The target was a helix-hairpin-helix domain-containing protein.

Target sequence: MMWVEFVKSRQGLAYFAGDIVKMDEENAKTLIDEGFVKPSQQPDESDLPIDLPARSALIKEGLISKDAVLAAKEVLTDIKGIGEKTAAEIIEILGK

Starting nanobody, numbered sequentially along the chain: EVQLVESGGGLVQPGGSLRLSCAASGRNFIFLDMGWFRQAPGKGRELVASIVGITGNTYYPDSVEGRFTISRDNAKRMVYLQMNSLRAEDTAVYYCAASETVGLPENMKYWGQGTQVTVSS

This is the structural model for those sequences.
Amino acid sequence: MMWVEFVKSRQGLAYFAGDIVKMDEENAKTLIDEGFVKPSQQPDESDLPIDLPARSALIKEGLISKDAVLAAKEVLTDIKGIGEKTAAEIIEILGK
Amino acid sequence: EVQLVESGGGLVQPGGSLRLSCAASGRNFIFLDMGWFRQAPGKGRELVASIVGITGNTYYPDSVEGRFTISRDNAKRMVYLQMNSLRAEDTAVYYCAASETVGLPENMKYWGQGTQVTVSS
């Protein structure tokens, strides 16, 4: 797994220029060679509150924005280290 | 490890509608990019709809744009394909497929067994 940034959209994928995502290295090499992504690093900037419960786990898994976390609200417990109590706290904080 | 089970295929008249379902098992549903593919006899497998797990953004090729809709229900861990205005050329085995982020259409990691859709008078 490595971090990449999309520099343009690719047919068949619903990712857009500026998206920074974590992906398999074999697929990353393919998309780099085709010119759709460039190597990147885990984002160190996020609009997630600095004191949000499990903030680092969310960012590590690619949920780097308030909107992305809220869109995933029903499945936050899929993330290792996030139980139902923590998921409810995250949603309460971001829903203000 | 992800297991995918399709259902909802069948025989339908031209102009008709059909809804396919895909149940995904496993804890990692949020991180799955998912798609529907189809394969007619003697032809290659082709993507007909995809959905990004984290964002919910969708893609459709021109051949089905406006007729097919992919959707997901995170609570039920289901992905659906609503097929409207069906044509004879939509006849194929339809497969649900998934990969952890990012799923390339040519290299999807997990596949269901397929469900037959037949559009005929």

Nothing here was measured: every structure and every effect on binding is a prediction.

## Mutant 1

The starting design served as the current lead and received I30→N/I54→L/T101→D/E106→D. In the binder, I30 (CDR1) lay against target A72, V75 and D78, I54 (CDR2) met target L63, and E106 (CDR3) formed a salt bridge with target R10. Binder T101 only grazed the surface. The predicted outcome for engagement of the target was a loss. The mutant could not be placed reliably, and no single mutation could be blamed.

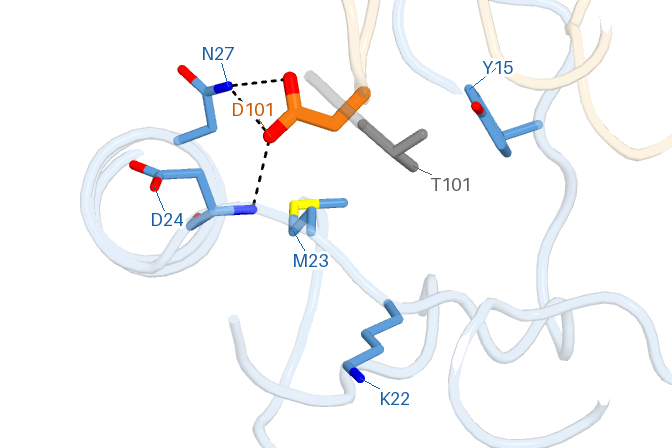
T101→D near target Y15, K22, M23, D24 and N27, with the old side chain gray, the new one orange and target residues blue. Dashes in these pictures mark polar contacts in a single prediction; only those that persist from model to model count as bonds in the text.

## Mutant 2

N107→P altered a CDR3 residue that just brushed target N27. Introducing it gave a large decline in predicted binding, with no dependable model of the complex. Since asparagine made so little contact, proline may have acted by restricting the loop's backbone.

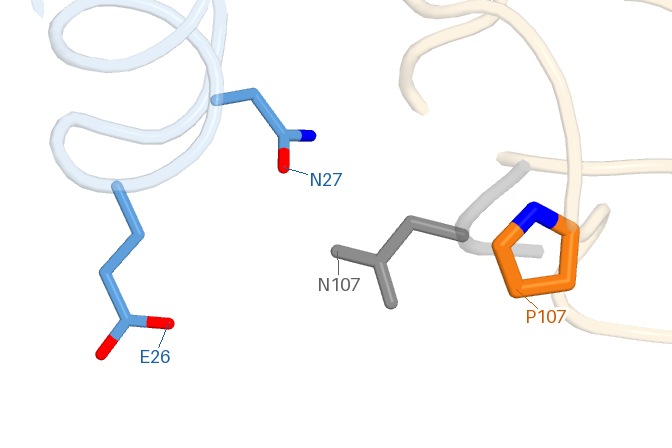
N107→P beside target E26 and N27.

## Mutant 3

One change was made to the binder: I30→S. The isoleucine rested on target A72, V75 and D78, and its backbone hydrogen-bonded to D78. The outcome for computed binding was a decline, and the binding position became uncertain. Small, polar serine probably could not cover this partly hydrophobic patch.

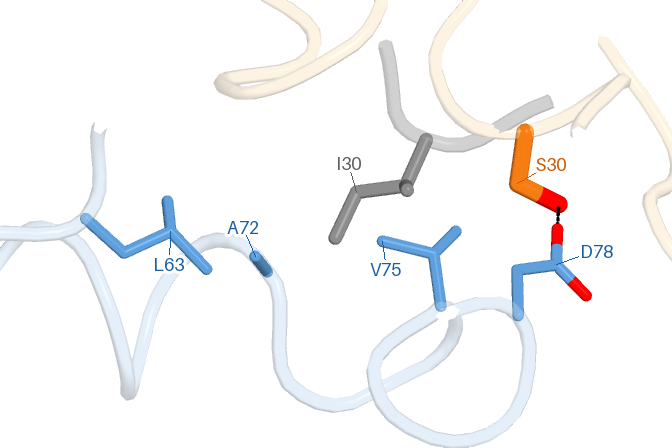
I30→S with target L63, A72, V75 and D78.

## Mutant 4

L104→F replaced a CDR3 leucine nestled among target L13, N27, T30 and L31. What it did was reduce predicted binding. No trustworthy pose emerged, but a rigid aromatic ring may have been too bulky for the space.

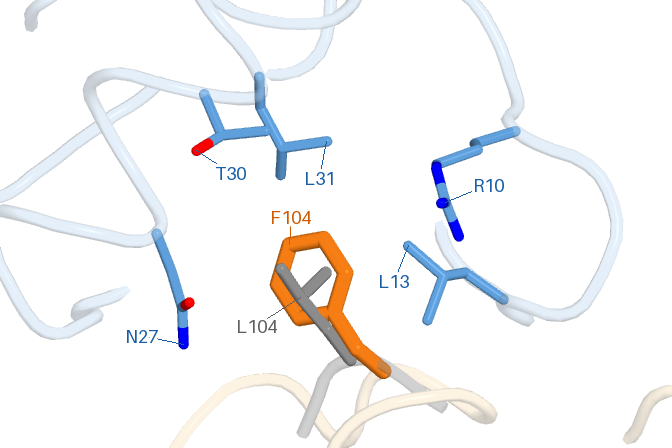
L104→F among target R10, L13, N27, T30 and L31.

## Mutant 5

This mutant carried R27→L/V52→F/T101→Q/V102→M. Binder R27 hydrogen-bonded to the backbone of target T77, and T101 made only glancing contact. Binder V52 touched target A14 and Y15, while V102 touched target L13, Y15 and M23. For modelled engagement of the target, the outcome was a loss, and the placement was unreliable. Removing the arginine's hydrogen bond or crowding target Y15 with larger neighbors could each have contributed.

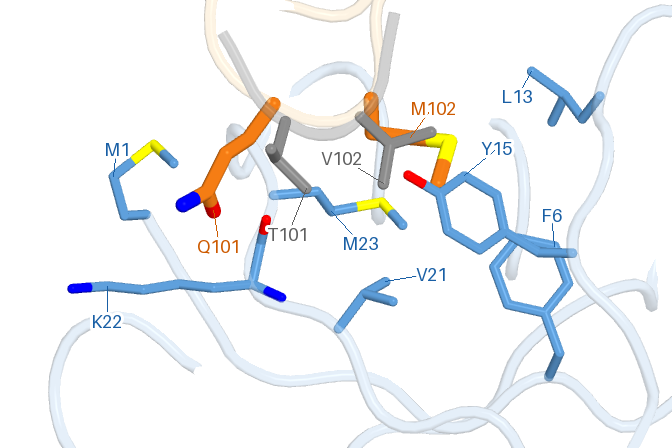
V102→M and T101→Q near target M1, F6, L13, Y15, V21, K22 and M23.

## Mutant 6

Y59→N changed a CDR2 tyrosine lying against target Q11 and G12. Introducing it brought a decline in expected binding and left the pose unresolved. Glycine exposes its backbone to a flat ring, and asparagine probably offered too little surface to cover it.

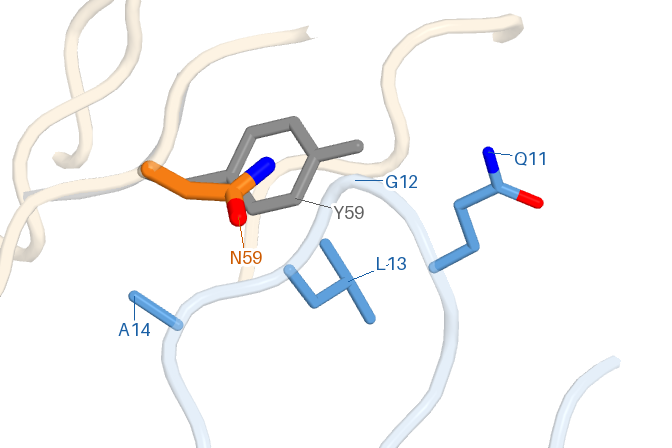
Y59→N beside target Q11, G12, L13 and A14.

## Mutant 7

The binder was changed by T101→V, at a CDR3 position that skimmed target M1, Y15 and K22 to D24. The outcome for predicted binding was essentially no change, and the current lead was kept. Valine also came near target V21, but its contacts remained marginal. Being similar in shape to threonine, it presumably reached no farther.

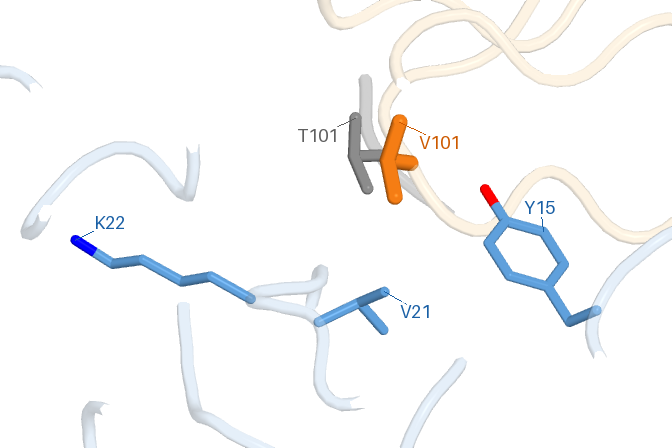
T101→V near target Y15, V21 and K22.

## Mutant 8

F31→R/D33→R/N57→F/P105→N involved all three CDRs. Binder F31 leaned on target E61 and I79, and D33 hydrogen-bonded to target Y15. Binder N57 met target F16, and P105 met target G12. What the set did was sharply reduce predicted binding, leaving no credible pose. The charge reversal beside target Y15 and the removal of a loop-stiffening proline were plausible causes, but neither was tested alone.

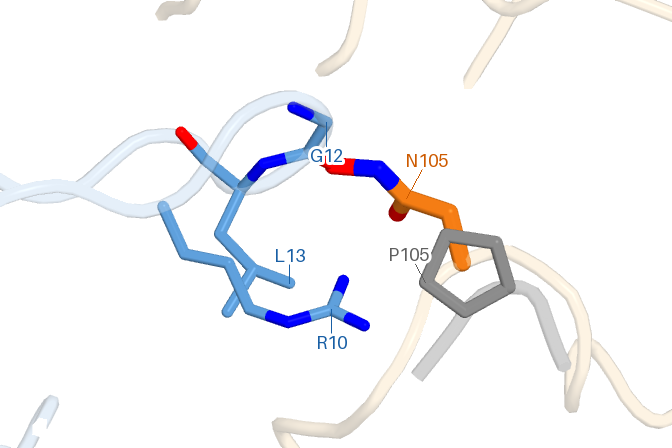
P105→N near target R10, G12 and L13.

## Mutant 9

The mutations were N28→D/Y59→G/V102→W/L104→Y. Binder N28 hardly reached target D78, and Y59 covered target Q11 and G12. Binder V102 and L104 both touched target L13. The computed outcome for engagement of the target was a large loss, with no well-defined complex. Stripping the ring from position 59 and adding bulk at 104 echoed mutants 6 and 4, although the individual effects could not be separated.

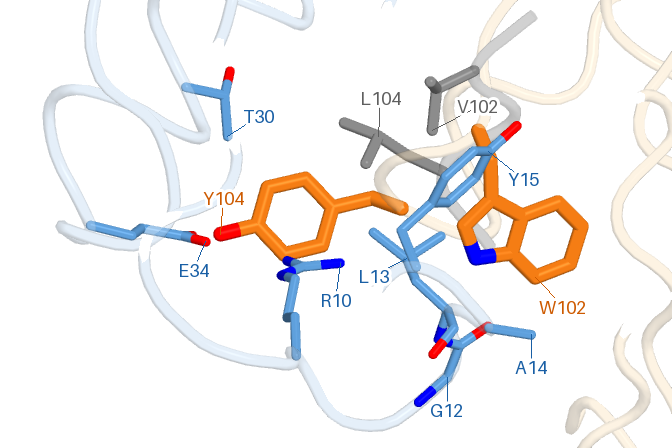
L104→Y and V102→W, laid onto the earlier design's pose, near target R10, G12, L13, A14, Y15, T30 and E34.

## Mutant 10

I30→L exchanged the isoleucine over target A72, V75 and D78 for its isomer. Introducing it gave an improvement in predicted binding, and this mutant became the current lead.

Leucine kept target V75 and D78, including the backbone hydrogen bond, and traded A72 for I79. Elsewhere, binder F31 gained contact with target D78, while binder L104 lost target T30. Leucine branches farther from the backbone than isoleucine, which probably suited the patch better. Together with mutant 3, this suggested that both hydrophobicity and shape mattered here.

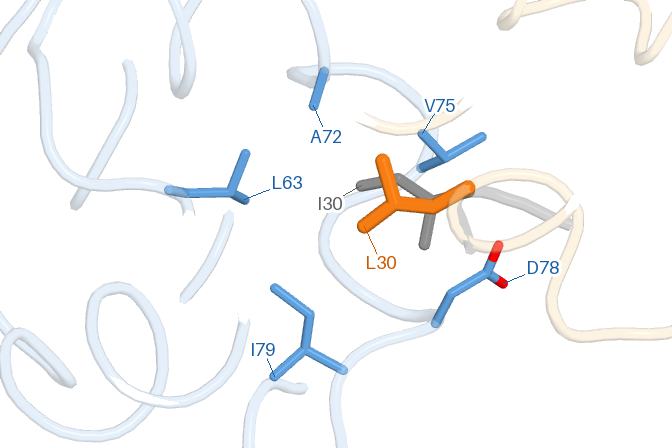
I30→L with target L63, A72, V75, D78 and I79.

## Mutant 11

A change was made in CDR3: G103→V, where glycine had only fleeting contact with target L13. The outcome for modelled binding was a decline.

Valine met target N27, binder T101 gained target M1, and binder L104 gained target R10. However, binder V102 and L104 both lost target L13, and V102 lost its backbone hydrogen bond to target N27. The added side chain apparently displaced the loop from a hydrophobic anchor.

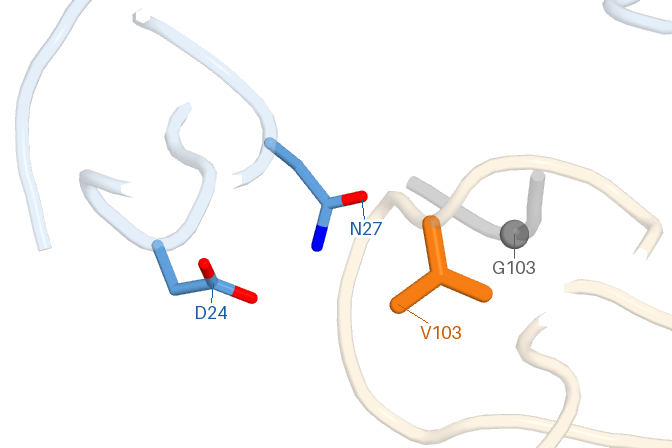
G103→V beside target D24 and N27.

## Mutant 12

F31→S replaced a CDR1 ring that contacted target E61, D78 and I79. What it did was reduce expected binding.

Serine scarcely reached target E61. Although binder T101 gained target M1, binder L30 lost its packing and hydrogen bond with target D78, and binder S50 lost a hydrogen bond to the backbone of target G12. A larger nonpolar residue at 31 may have helped hold CDR1 in place.

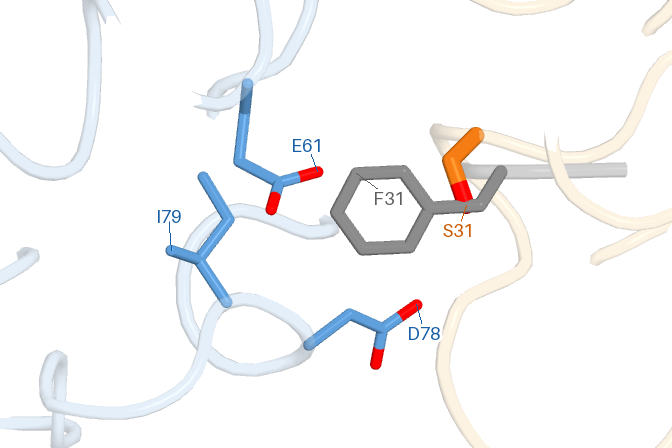
F31→S near target E61, D78 and I79.

## Mutant 13

G103→D put an acidic side chain on the glycine that brushed target L13. Its predicted outcome for engagement of the target was a loss.

Aspartate hydrogen-bonded to target N27, and the gains at target M1 and R10 seen in mutant 11 recurred. Binder V102 and L104 again left target L13, and L104 also left target L31. Because a polar and a nonpolar residue acted alike, the likely cause was added bulk in this version of the loop.

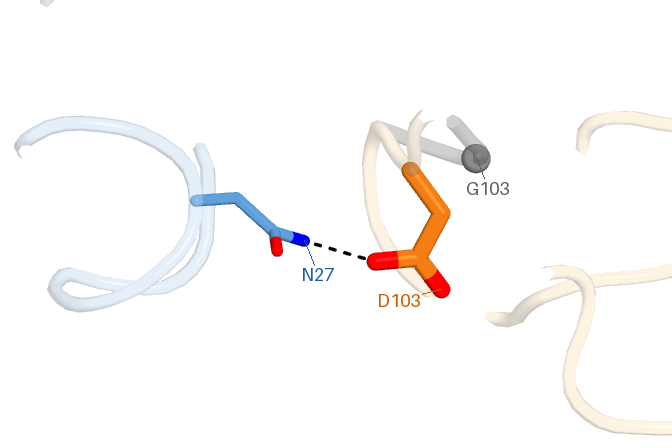
G103→D beside target N27.

## Mutant 14

This mutant combined F31→L/I54→V/G103→M/N107→D. Binder F31 lay on target E61, D78 and I79. The others made only light contact: I54 with target E61 to L63, G103 with target L13, and N107 with target N27. Introducing the set gave a steep decline in predicted binding, and the complex could not be modelled with confidence. Methionine at 103 may have shifted CDR3 as valine and aspartate had, but its effect was not isolated.

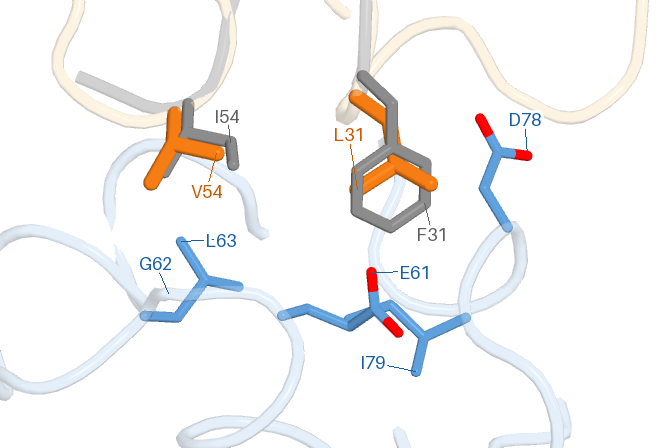
F31→L and I54→V near target E61, G62, L63, D78 and I79.

## Mutant 15

The binder received N28→P/Y59→W/T101→R/G103→V. Its Y59 covered target Q11, G12 and A14. Binder N28 merely skimmed target D78, as T101 did target Y15 and K22 to D24, and G103 did target L13. The outcome for computed binding was an improvement, and all four mutations were carried into the current lead.

Binder P28 settled against target D78, and W59 kept the tyrosine's partners. Binder R101 touched target M1 and reached target E61, forming a salt bridge and a hydrogen bond to its backbone, despite the like charge of target K22 nearby. Binder V103 met target N27. Elsewhere, binder R27 gained a salt bridge with target D78, while binder F31 lost contact with that residue.

Binder L104 again traded target L13 for R10, but this time a backbone hydrogen bond to target N27 passed to it from V102. G103→V had lowered predicted binding alone, so the other mutations probably offset or accommodated it. The new salt bridges offered one explanation, though no single mutation could be credited.

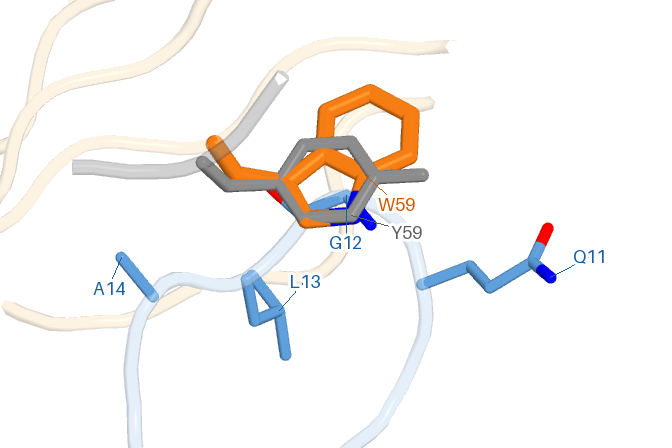
Y59→W against target Q11, G12, L13 and A14.

## Mutant 16

F31→I altered a ring whose contact had by then narrowed to target E61. What it did was boost predicted binding, and it was kept in the current lead.

Isoleucine itself only grazed target E61, but binder R101 now lay against that residue, and binder I54 gained target G62. The smaller side chain may have made room for these neighbors while keeping nonpolar bulk that serine lacked. Its own contacts did not explain the gain.

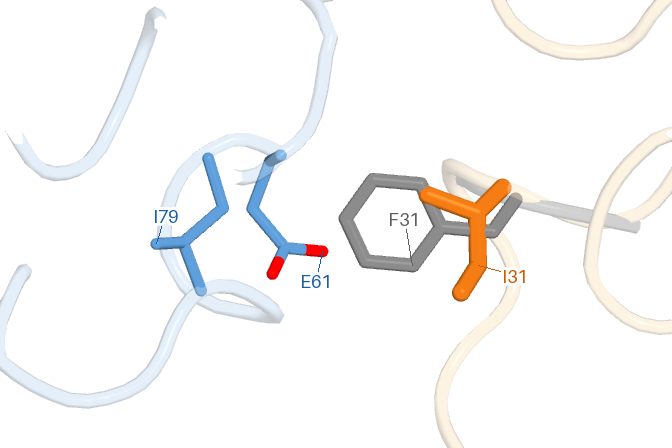
F31→I near target E61 and I79.

## The best design

Mutant 16 was the best overall, carrying N28→P/I30→L/F31→I/Y59→W/T101→R/G103→V. Its predicted binding was far better than that of the starting design, although the modelled interface was only moderately certain.

Best sequence: EVQLVESGGGLVQPGGSLRLSCAASGRPFLILDMGWFRQAPGKGRELVASIVGITGNTWYPDSVEGRFTISRDNAKRMVYLQMNSLRAEDTAVYYCAASERVVLPENMKYWGQGTQVTVSS

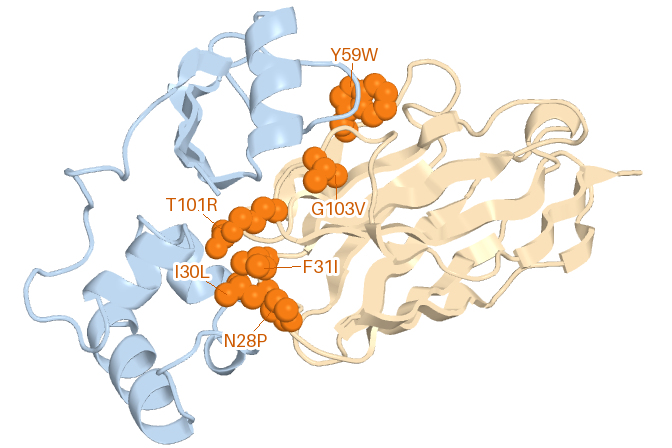
The whole final complex, with the target pale blue, the binder pale orange and side chains that differ from the start as orange spheres.

## What the target wanted

The predictions favored hydrophobic residues of the right shape: leucine at binder 30 against target L63, V75 and I79, and leucine at 104 against target T30 and L31. They also favored an aromatic ring at 59 over target Q11 and G12, and isoleucine at 31 once R101 was present. Valines at binder 52 and 102 flanked target Y15, which hydrogen-bonded to binder D33, though none of these was varied alone.

Complementary charges completed the modelled interface. Binder R27 and R77 paired with target D78, binder R101 with target E61, and binder E106 with target R10.

The predictions argued against small polar residues at binder 30, 31 and 59, aromatic bulk at 104, and proline at 107. They also disfavored replacing G103 on its own, since valine there appeared in an improved design only alongside other mutations.